The target is a TIR domain-containing protein from Pseudomonadota.

Target sequence: MSLLTEAEVIARSRTVSRQSNIFKSTASTQVYDVFLSHSSNEPLEIIYGIKGYLEDANLTVYIDKVDDPQLSPDHVTPETAEILRMRMKSSKSLLYVYSRHSTKSRWMPWELGYFDALRGSVGILPVTQYAQSEFKGEEYLGLYPYADLALVKNSTRKQLWINRSASEYADLSGWVKGTEKIRRR

Starting nanobody binder, numbered sequentially along the chain: EVQVVESGGGLVQPGGSLRLSCAASGFGDLFPIFLVGWYRQAPGNQHERVAIISGSGRTKYPDSVKGRFTISRDNAKNTGYLQMNSLKSEDTAVYYCATFPFPGDPDDYAYWGQGTQVTVSS

Predicted complex (target, then binder):
Amino acid sequence: MSLLTEAEVIARSRTVSRQSNIFKSTASTQVYDVFLSHSSNEPLEIIYGIKGYLEDANLTVYIDKVDDPQLSPDHVTPETAEILRMRMKSSKSLLYVYSRHSTKSRWMPWELGYFDALRGSVGILPVTQYAQSEFKGEEYLGLYPYADLALVKNSTRKQLWINRSASEYADLSGWVKGTEKIRRR
Amino acid sequence: EVQVVESGGGLVQPGGSLRLSCAASGFGDLFPIFLVGWYRQAPGNQHERVAIISGSGRTKYPDSVKGRFTISRDNAKNTGYLQMNSLKSEDTAVYYCATFPFPGDPDDYAYWGQGTQVTVSS
């Protein structure tokens, strides 16, 4: 078991589609599985690698840097905030990318708090420089479950999991879609 | 203007209970986005967090108060609460309510109250 590493994510990015997943639709039924919250400083290779892993799990993902490049990360306007709220309302879950590049983001905390209050289906997605078996978030990030890539029991297959602890977890895809809940195993 | 005001402190005997309130104003409809935290400071010590709650009700407590203290919130009333049971003399401190958009940085966006004194003495 291990958290995603930068090396794994960058390697995955080499084979992922770079096309936007956004459909410019006014229909209230447009639904993303995951709103991906990331720092403006997050390298594109990391973002695309994460996109690849989520798509491997059959999850559709919204990424503002990729899907709405016109948004300014430096200034939040009423128009920018409205677009972000619309995308979050169109999403089943939010994953907060936690990496060495995510420090000093002013907007990631707001997105996490807004989405938690809206739906409660929020998780941390750690990306580390070196292999780690478990996310032990700082005191505050420990409020939220975390995602990892780990083997299926009695299998050589890996899949994405959402964890409260080493013994309390669910399949990420099922959790996002509302068919599974995080439970003790 | 955003304000946070604590109330409910006082003098109580060991084993007793108190309920603190944290009244937030000026947040409009945004209060549920903010975390609510309760902190305490005894003379000569640093602030210690004793409870935190998210907008959706996720909570966390340090071992020193776990099982004795319960944080809650009423988002419709823009109010946080701390129920303190089985109080001990070492719980004597000034208790502060804080609201902030996300844990990890105690700086620009935290709103702190002025504190309310809790004294546990026989």

Every structure and binding outcome here is computed from modelled complexes rather than measured.

Q: The binder's Pro103, in CDR3, has no assignable contacts because the starting design docks unreliably. Is p.Pro103Glu predicted to be enhancing, neutral or detrimental for affinity?

A: Detrimental, by prediction. The variant also docks unreliably, so contacts offer no explanation. The starting design remains the parent, the best design so far.

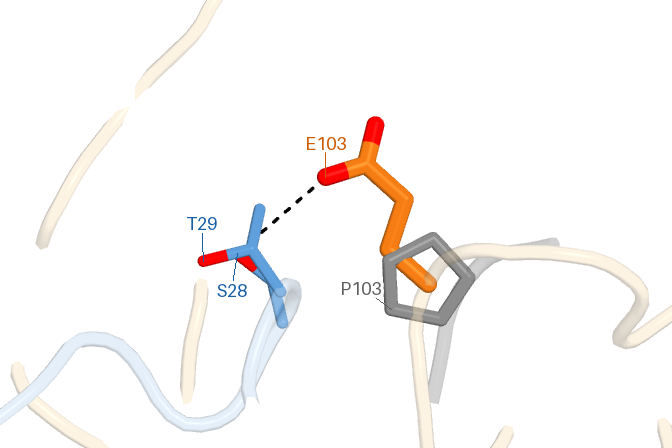
The p.Pro103Glu site, with the old binder laid onto the new pose, shows the old side chain in gray, the new in orange, and target Ser28 and Thr29 in blue. Dashes in these pictures mark polar contacts in a single prediction; the text follows the consensus of the predictions, so the two can differ.

Q: The binder's Leu30, in CDR1, likewise has no assignable contacts. How should p.Leu30Asp affect complex formation?

A: Complex formation is predicted to be favoured, and this becomes the parent. Asp30 makes no consistent target contact, leaving the gain unexplained.

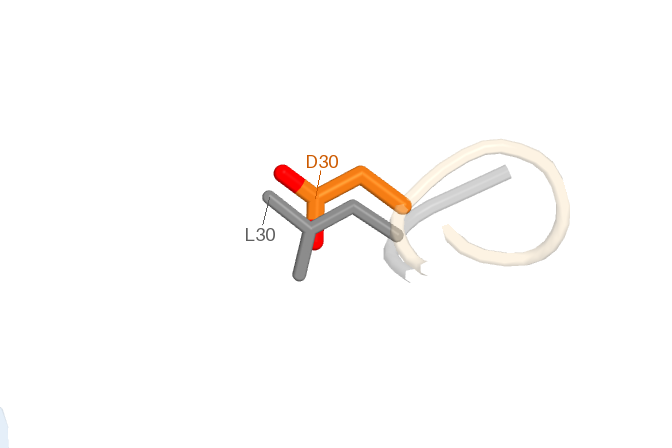
The p.Leu30Asp site, with no target residue close enough to draw.

Q: In CDR1, Leu35 grazes target Leu143 and Tyr144. What's the binding verdict on p.Leu35Trp?

A: Unfavourable: much weaker predicted binding. No reliable docking emerges, perhaps because the bulky indole lacks room.

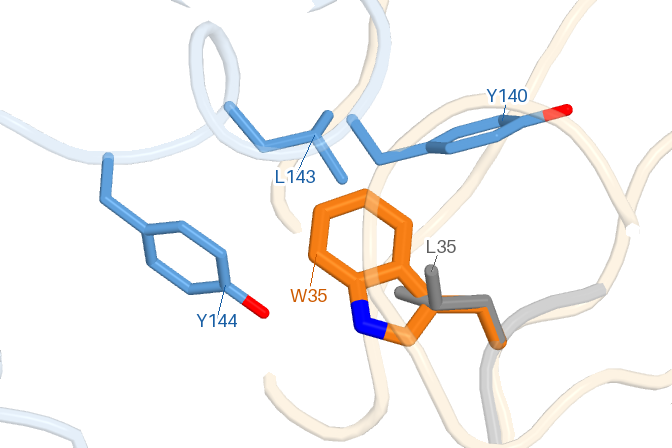
The p.Leu35Trp variant laid onto the parent's pose, with target Tyr140, Leu143 and Tyr144.

Q: In CDR2, Ile52 rests against target Tyr140 and Leu143. Does p.Ile52Asp favour binding or disfavour it?

A: It strongly disfavours predicted binding, and the placement becomes uncertain. Burying a carboxylate against these largely nonpolar side chains is probably costly.

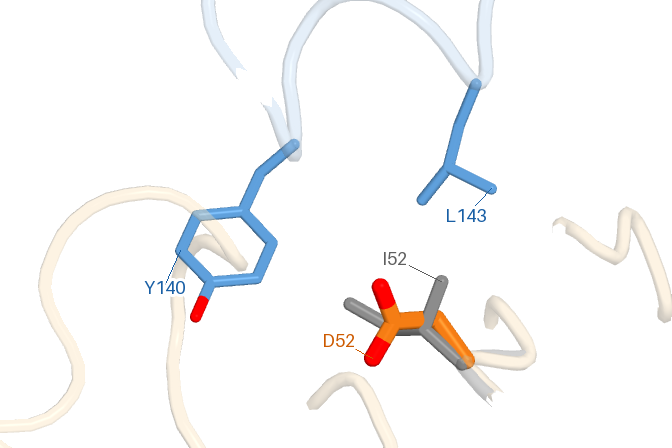
The p.Ile52Asp variant laid onto the parent's pose, with target Tyr140 and Leu143.

Q: In CDR2, Lys60 brushes target Glu139, Gly142 and Leu143, while CDR3's Gly104 skims target Tyr140. Does p.Lys60Trp + p.Gly104Arg raise, lower or preserve binding?

A: It raises predicted binding, and both mutations join the parent. Trp60 packs against target Leu141. Arg104 hydrogen-bonds to the backbone of target Thr103 and lies against target Glu139, sharing a backbone-to-backbone hydrogen bond with it. The binder's framework Arg49 trades its packing and salt bridge with target Glu139 for contact with Leu141. Added nonpolar contact and hydrogen bonding may both help, but neither mutation can be credited alone.

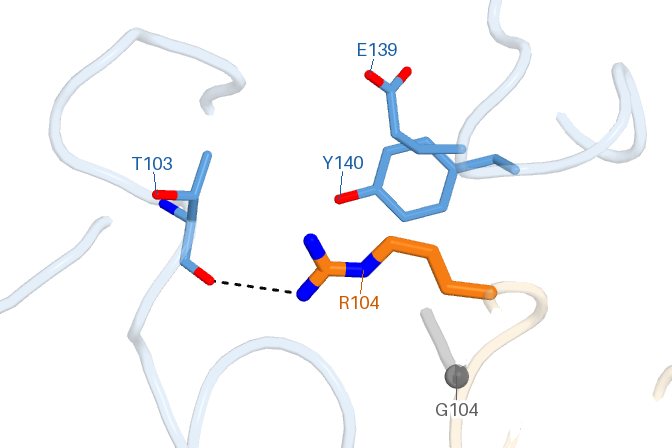
The p.Gly104Arg site, with target Thr103, Glu139 and Tyr140.

Q: In CDR2, Arg58 forms a salt bridge with target Asp116, hydrogen-bonds to the target's Gly120 backbone and lies against its Leu143 and Tyr144. Is p.Arg58Tyr harmful or helpful to the complex?

A: Very harmful in the prediction, with no dependable binding mode. Tyrosine offers packing surface but no positive charge, so the lost salt bridge is a likely cause.

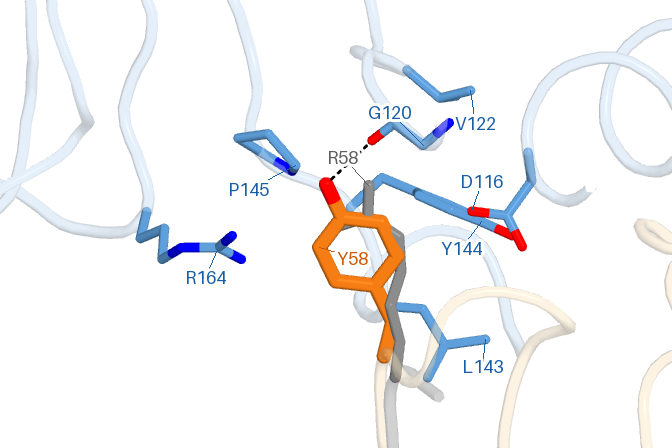
The p.Arg58Tyr site, with target residues including Asp116, Gly120, Leu143 and Tyr144.

Q: The binder's Pro103 now nestles against target Tyr140, Leu141 and Leu143. Is p.Pro103Lys enhancing, neutral or detrimental?

A: Severely detrimental to predicted affinity, and docking becomes unreliable. Both charges have now fared worse here, suggesting that proline's rigid, nonpolar ring suits the site.

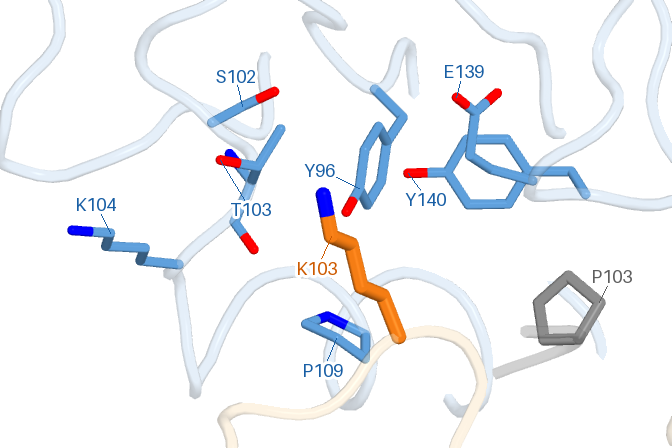
The p.Pro103Lys variant laid onto the parent's pose, with target residues including Pro109, Glu139 and Tyr140.

Q: The binder's Arg58 still engages target Asp116, Gly120, Leu143 and Tyr144. What should p.Arg58Asn do to complex formation?

A: Complex formation is predicted to be strongly disfavoured, with no clear placement. Short, neutral asparagine probably replaces neither arginine's reach nor its charge.

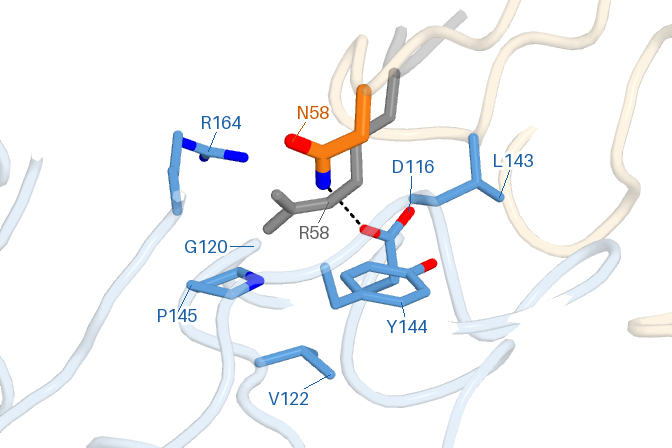
The p.Arg58Asn site, with target residues including Asp116, Gly120, Leu143 and Tyr144.

Q: In CDR2, Ser54 hydrogen-bonds to target Asp116. What's the verdict on p.Ser54Asp?

A: Unfavourable: far weaker predicted binding and uncertain docking. Replacing a hydrogen-bond donor with a carboxylate probably repels the target's aspartate.

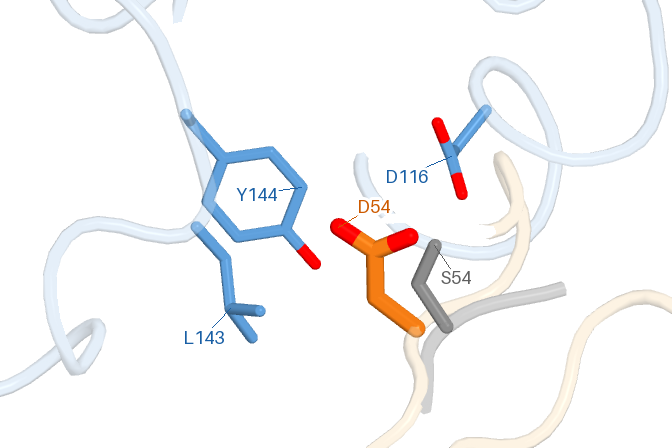
The p.Ser54Asp variant laid onto the parent's pose, with target Asp116, Leu143 and Tyr144.

Q: The binder's Leu35 now just brushes target Tyr144. Does p.Leu35Val favour binding or disfavour it?

A: It heavily disfavours modelled binding, leaving no trustworthy pose. So light a contact hardly explains this. With larger and smaller replacements both losing, leucine may support the binder's own loops.

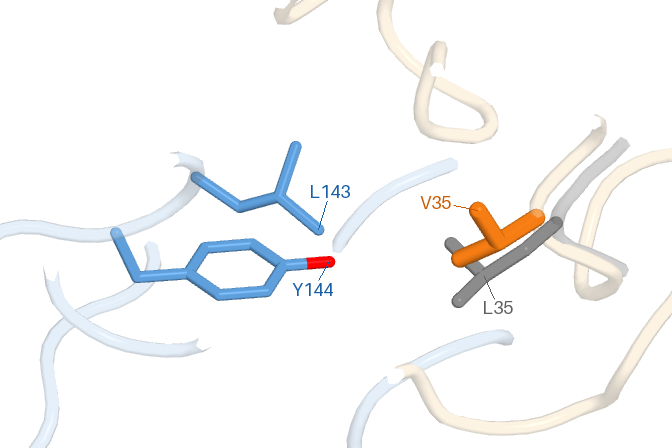
The p.Leu35Val site, with target Leu143 and Tyr144.

Q: In CDR3, Phe102 sits against target Pro109. Does p.Phe102Met raise, lower or preserve binding?

A: It sharply lowers predicted binding, and the placement is unclear. Flexible methionine may be a poor substitute for a flat aromatic face against proline.

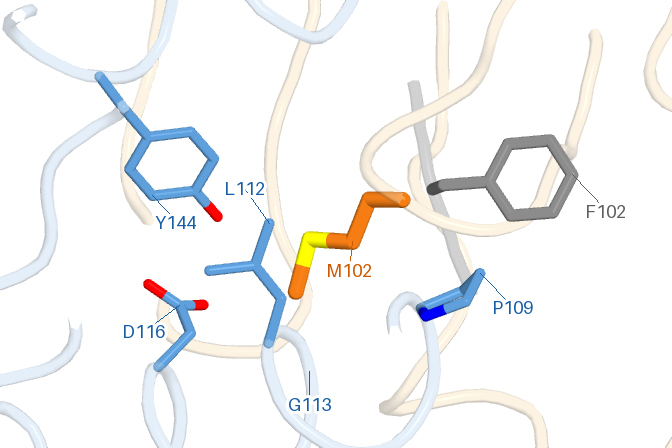
The p.Phe102Met site, with target residues including Pro109, Leu112 and Gly113.

Q: In CDR1, Pro32 lightly touches target Gly113 and Ala117, while the binder's Ser54 hydrogen-bonds to target Asp116. Is p.Pro32Tyr + p.Ser54Asn harmful or helpful?

A: Predicted to be very harmful, without reliable docking. Either larger side chain might crowd this target helix, but their effects cannot be separated.

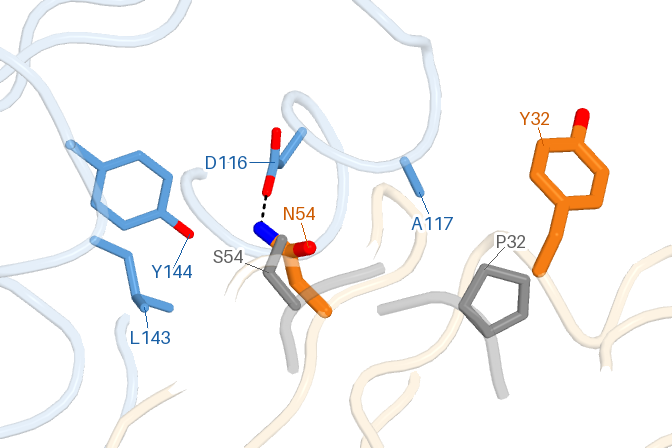
The p.Pro32Tyr + p.Ser54Asn sites, with target Asp116, Ala117, Leu143 and Tyr144.

Q: The binder's Trp60 leans on target Leu141. Is p.Trp60Gly enhancing, neutral or detrimental?

A: Strongly detrimental to computed affinity, with no convincing pose. Glycine removes the packing surface and loosens the backbone, and either could matter.

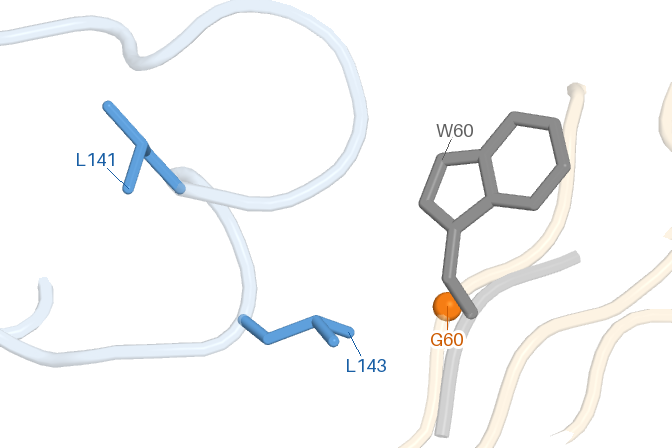
The p.Trp60Gly site, with target Leu141 and Leu143.

Q: The binder's Ile52 now packs against target Leu141, and its Phe102 against target Pro109. How should p.Ile52Tyr + p.Phe102Tyr affect complex formation?

A: It is predicted to be heavily disfavoured, and docking is uncertain. Extra bulk or hydroxyl groups may disturb these nonpolar contacts, though neither mutation can be blamed individually.

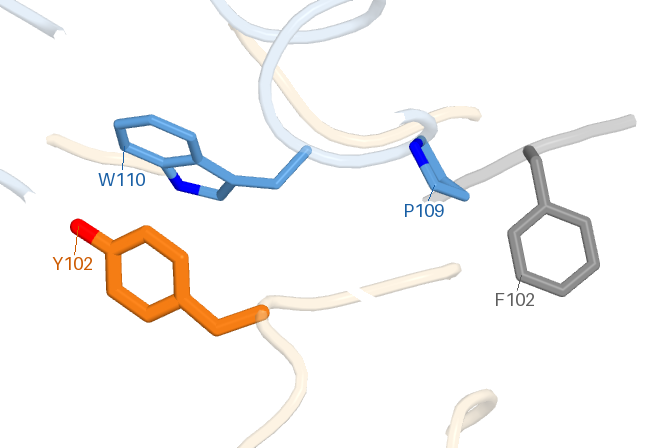
The p.Phe102Tyr site, with the variant laid onto the parent's pose beside target Pro109 and Trp110.

Q: The binder's Pro32 still grazes target Gly113 and Ala117. What's the binding verdict on p.Pro32Gly?

A: Unfavourable: much weaker expected binding, with no settled placement. Those faint contacts explain little, but proline may hold CDR1 in shape.

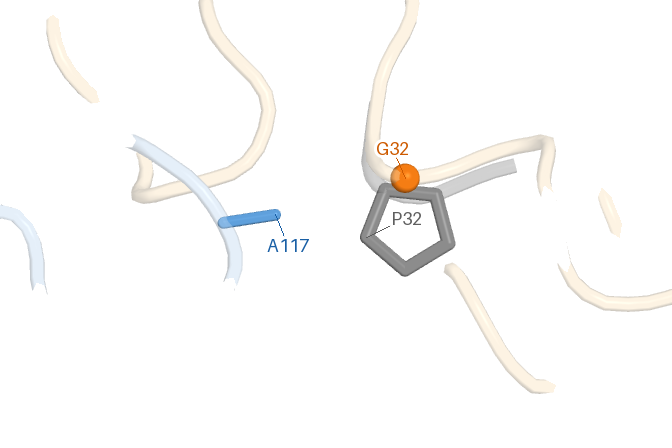
The p.Pro32Gly site, with target Ala117.

Q: The binder's Arg104 hydrogen-bonds to the backbones of target Thr103 and Glu139 and rests on the latter. Does p.Arg104His favour binding or disfavour it?

A: It greatly disfavours predicted binding, leaving no dependable pose. Shorter, mostly neutral histidine probably cannot span the same contacts.

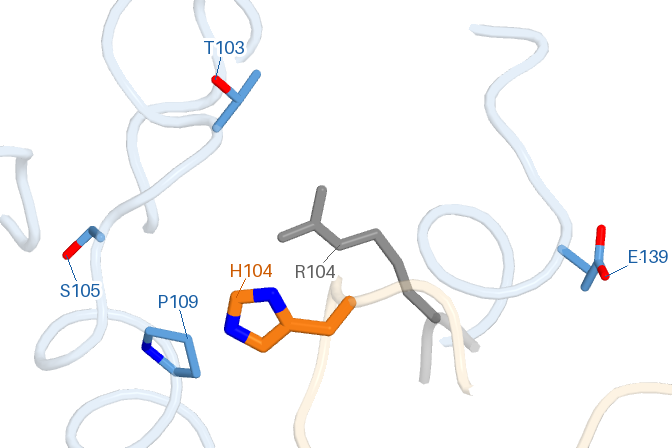
The p.Arg104His site, with target Thr103, Ser105, Pro109 and Glu139.

Q: In CDR3, Pro101 makes glancing contact with target Pro109. Does p.Pro101Leu raise, lower or preserve binding?

A: It greatly raises predicted binding, and the mutation is kept. Leu101 packs against target Arg106 and Trp110, probably covering helical surface that proline could not reach.

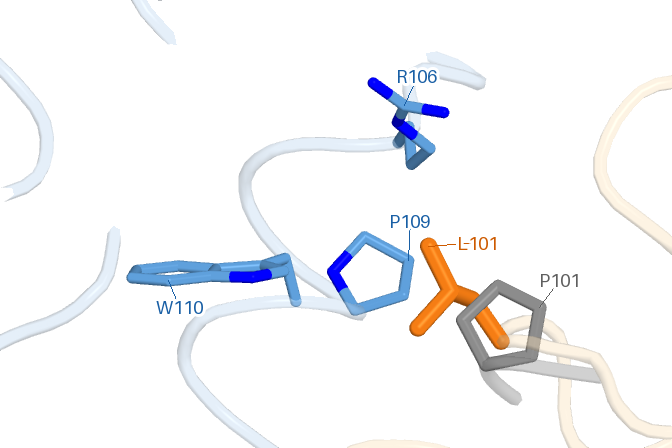
The p.Pro101Leu site, with target Arg106, Pro109 and Trp110.

The best design overall is p.Leu30Asp + p.Lys60Trp + p.Pro101Leu + p.Gly104Arg. It is predicted to bind far better than the start, with a confidently modelled interface.

Final sequence: EVQVVESGGGLVQPGGSLRLSCAASGFGDDFPIFLVGWYRQAPGNQHERVAIISGSGRTWYPDSVKGRFTISRDNAKNTGYLQMNSLKSEDTAVYYCATFLFPRDPDDYAYWGQGTQVTVSS

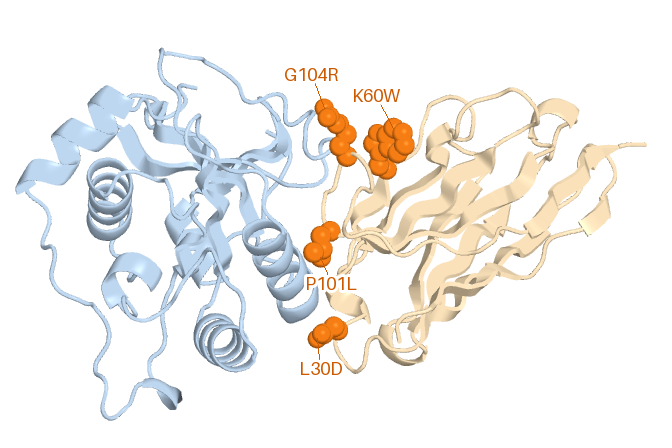
The final complex, with the target pale blue, the binder pale orange and side chains that differ from the start as orange spheres.

What does this target want? Around its Asp116, the predictions favour hydrogen-bond donors and positive charge. The binder supplies Ser54, Ser56, the Gly55 backbone and Arg58, whose long side chain also reaches target Gly120, Leu143 and Tyr144. An acid suits binder position 30, which in the final model forms a salt bridge with target Arg85.

Elsewhere, they favour well-fitted hydrophobic and aromatic side chains. Binder Ile33 covers target Trp110, Gly113 and Tyr114, Leu101 meets target Arg106 and Trp110, Phe102 meets target Pro109, and the binder's Tyr109 also lies against target Arg106. Binder Pro103 rests on target Tyr140, while binder Trp60 and Arg49 share target Leu141.

The predictions argue against putting charge at binder position 103 or an acid at 52 or 54, and against giving up Arg58, Trp60 or Phe102. They also favour keeping the binder's Pro32, Leu35 and Arg104. None is among the final model's main contacts, yet every variant that replaces one is predicted to bind far worse.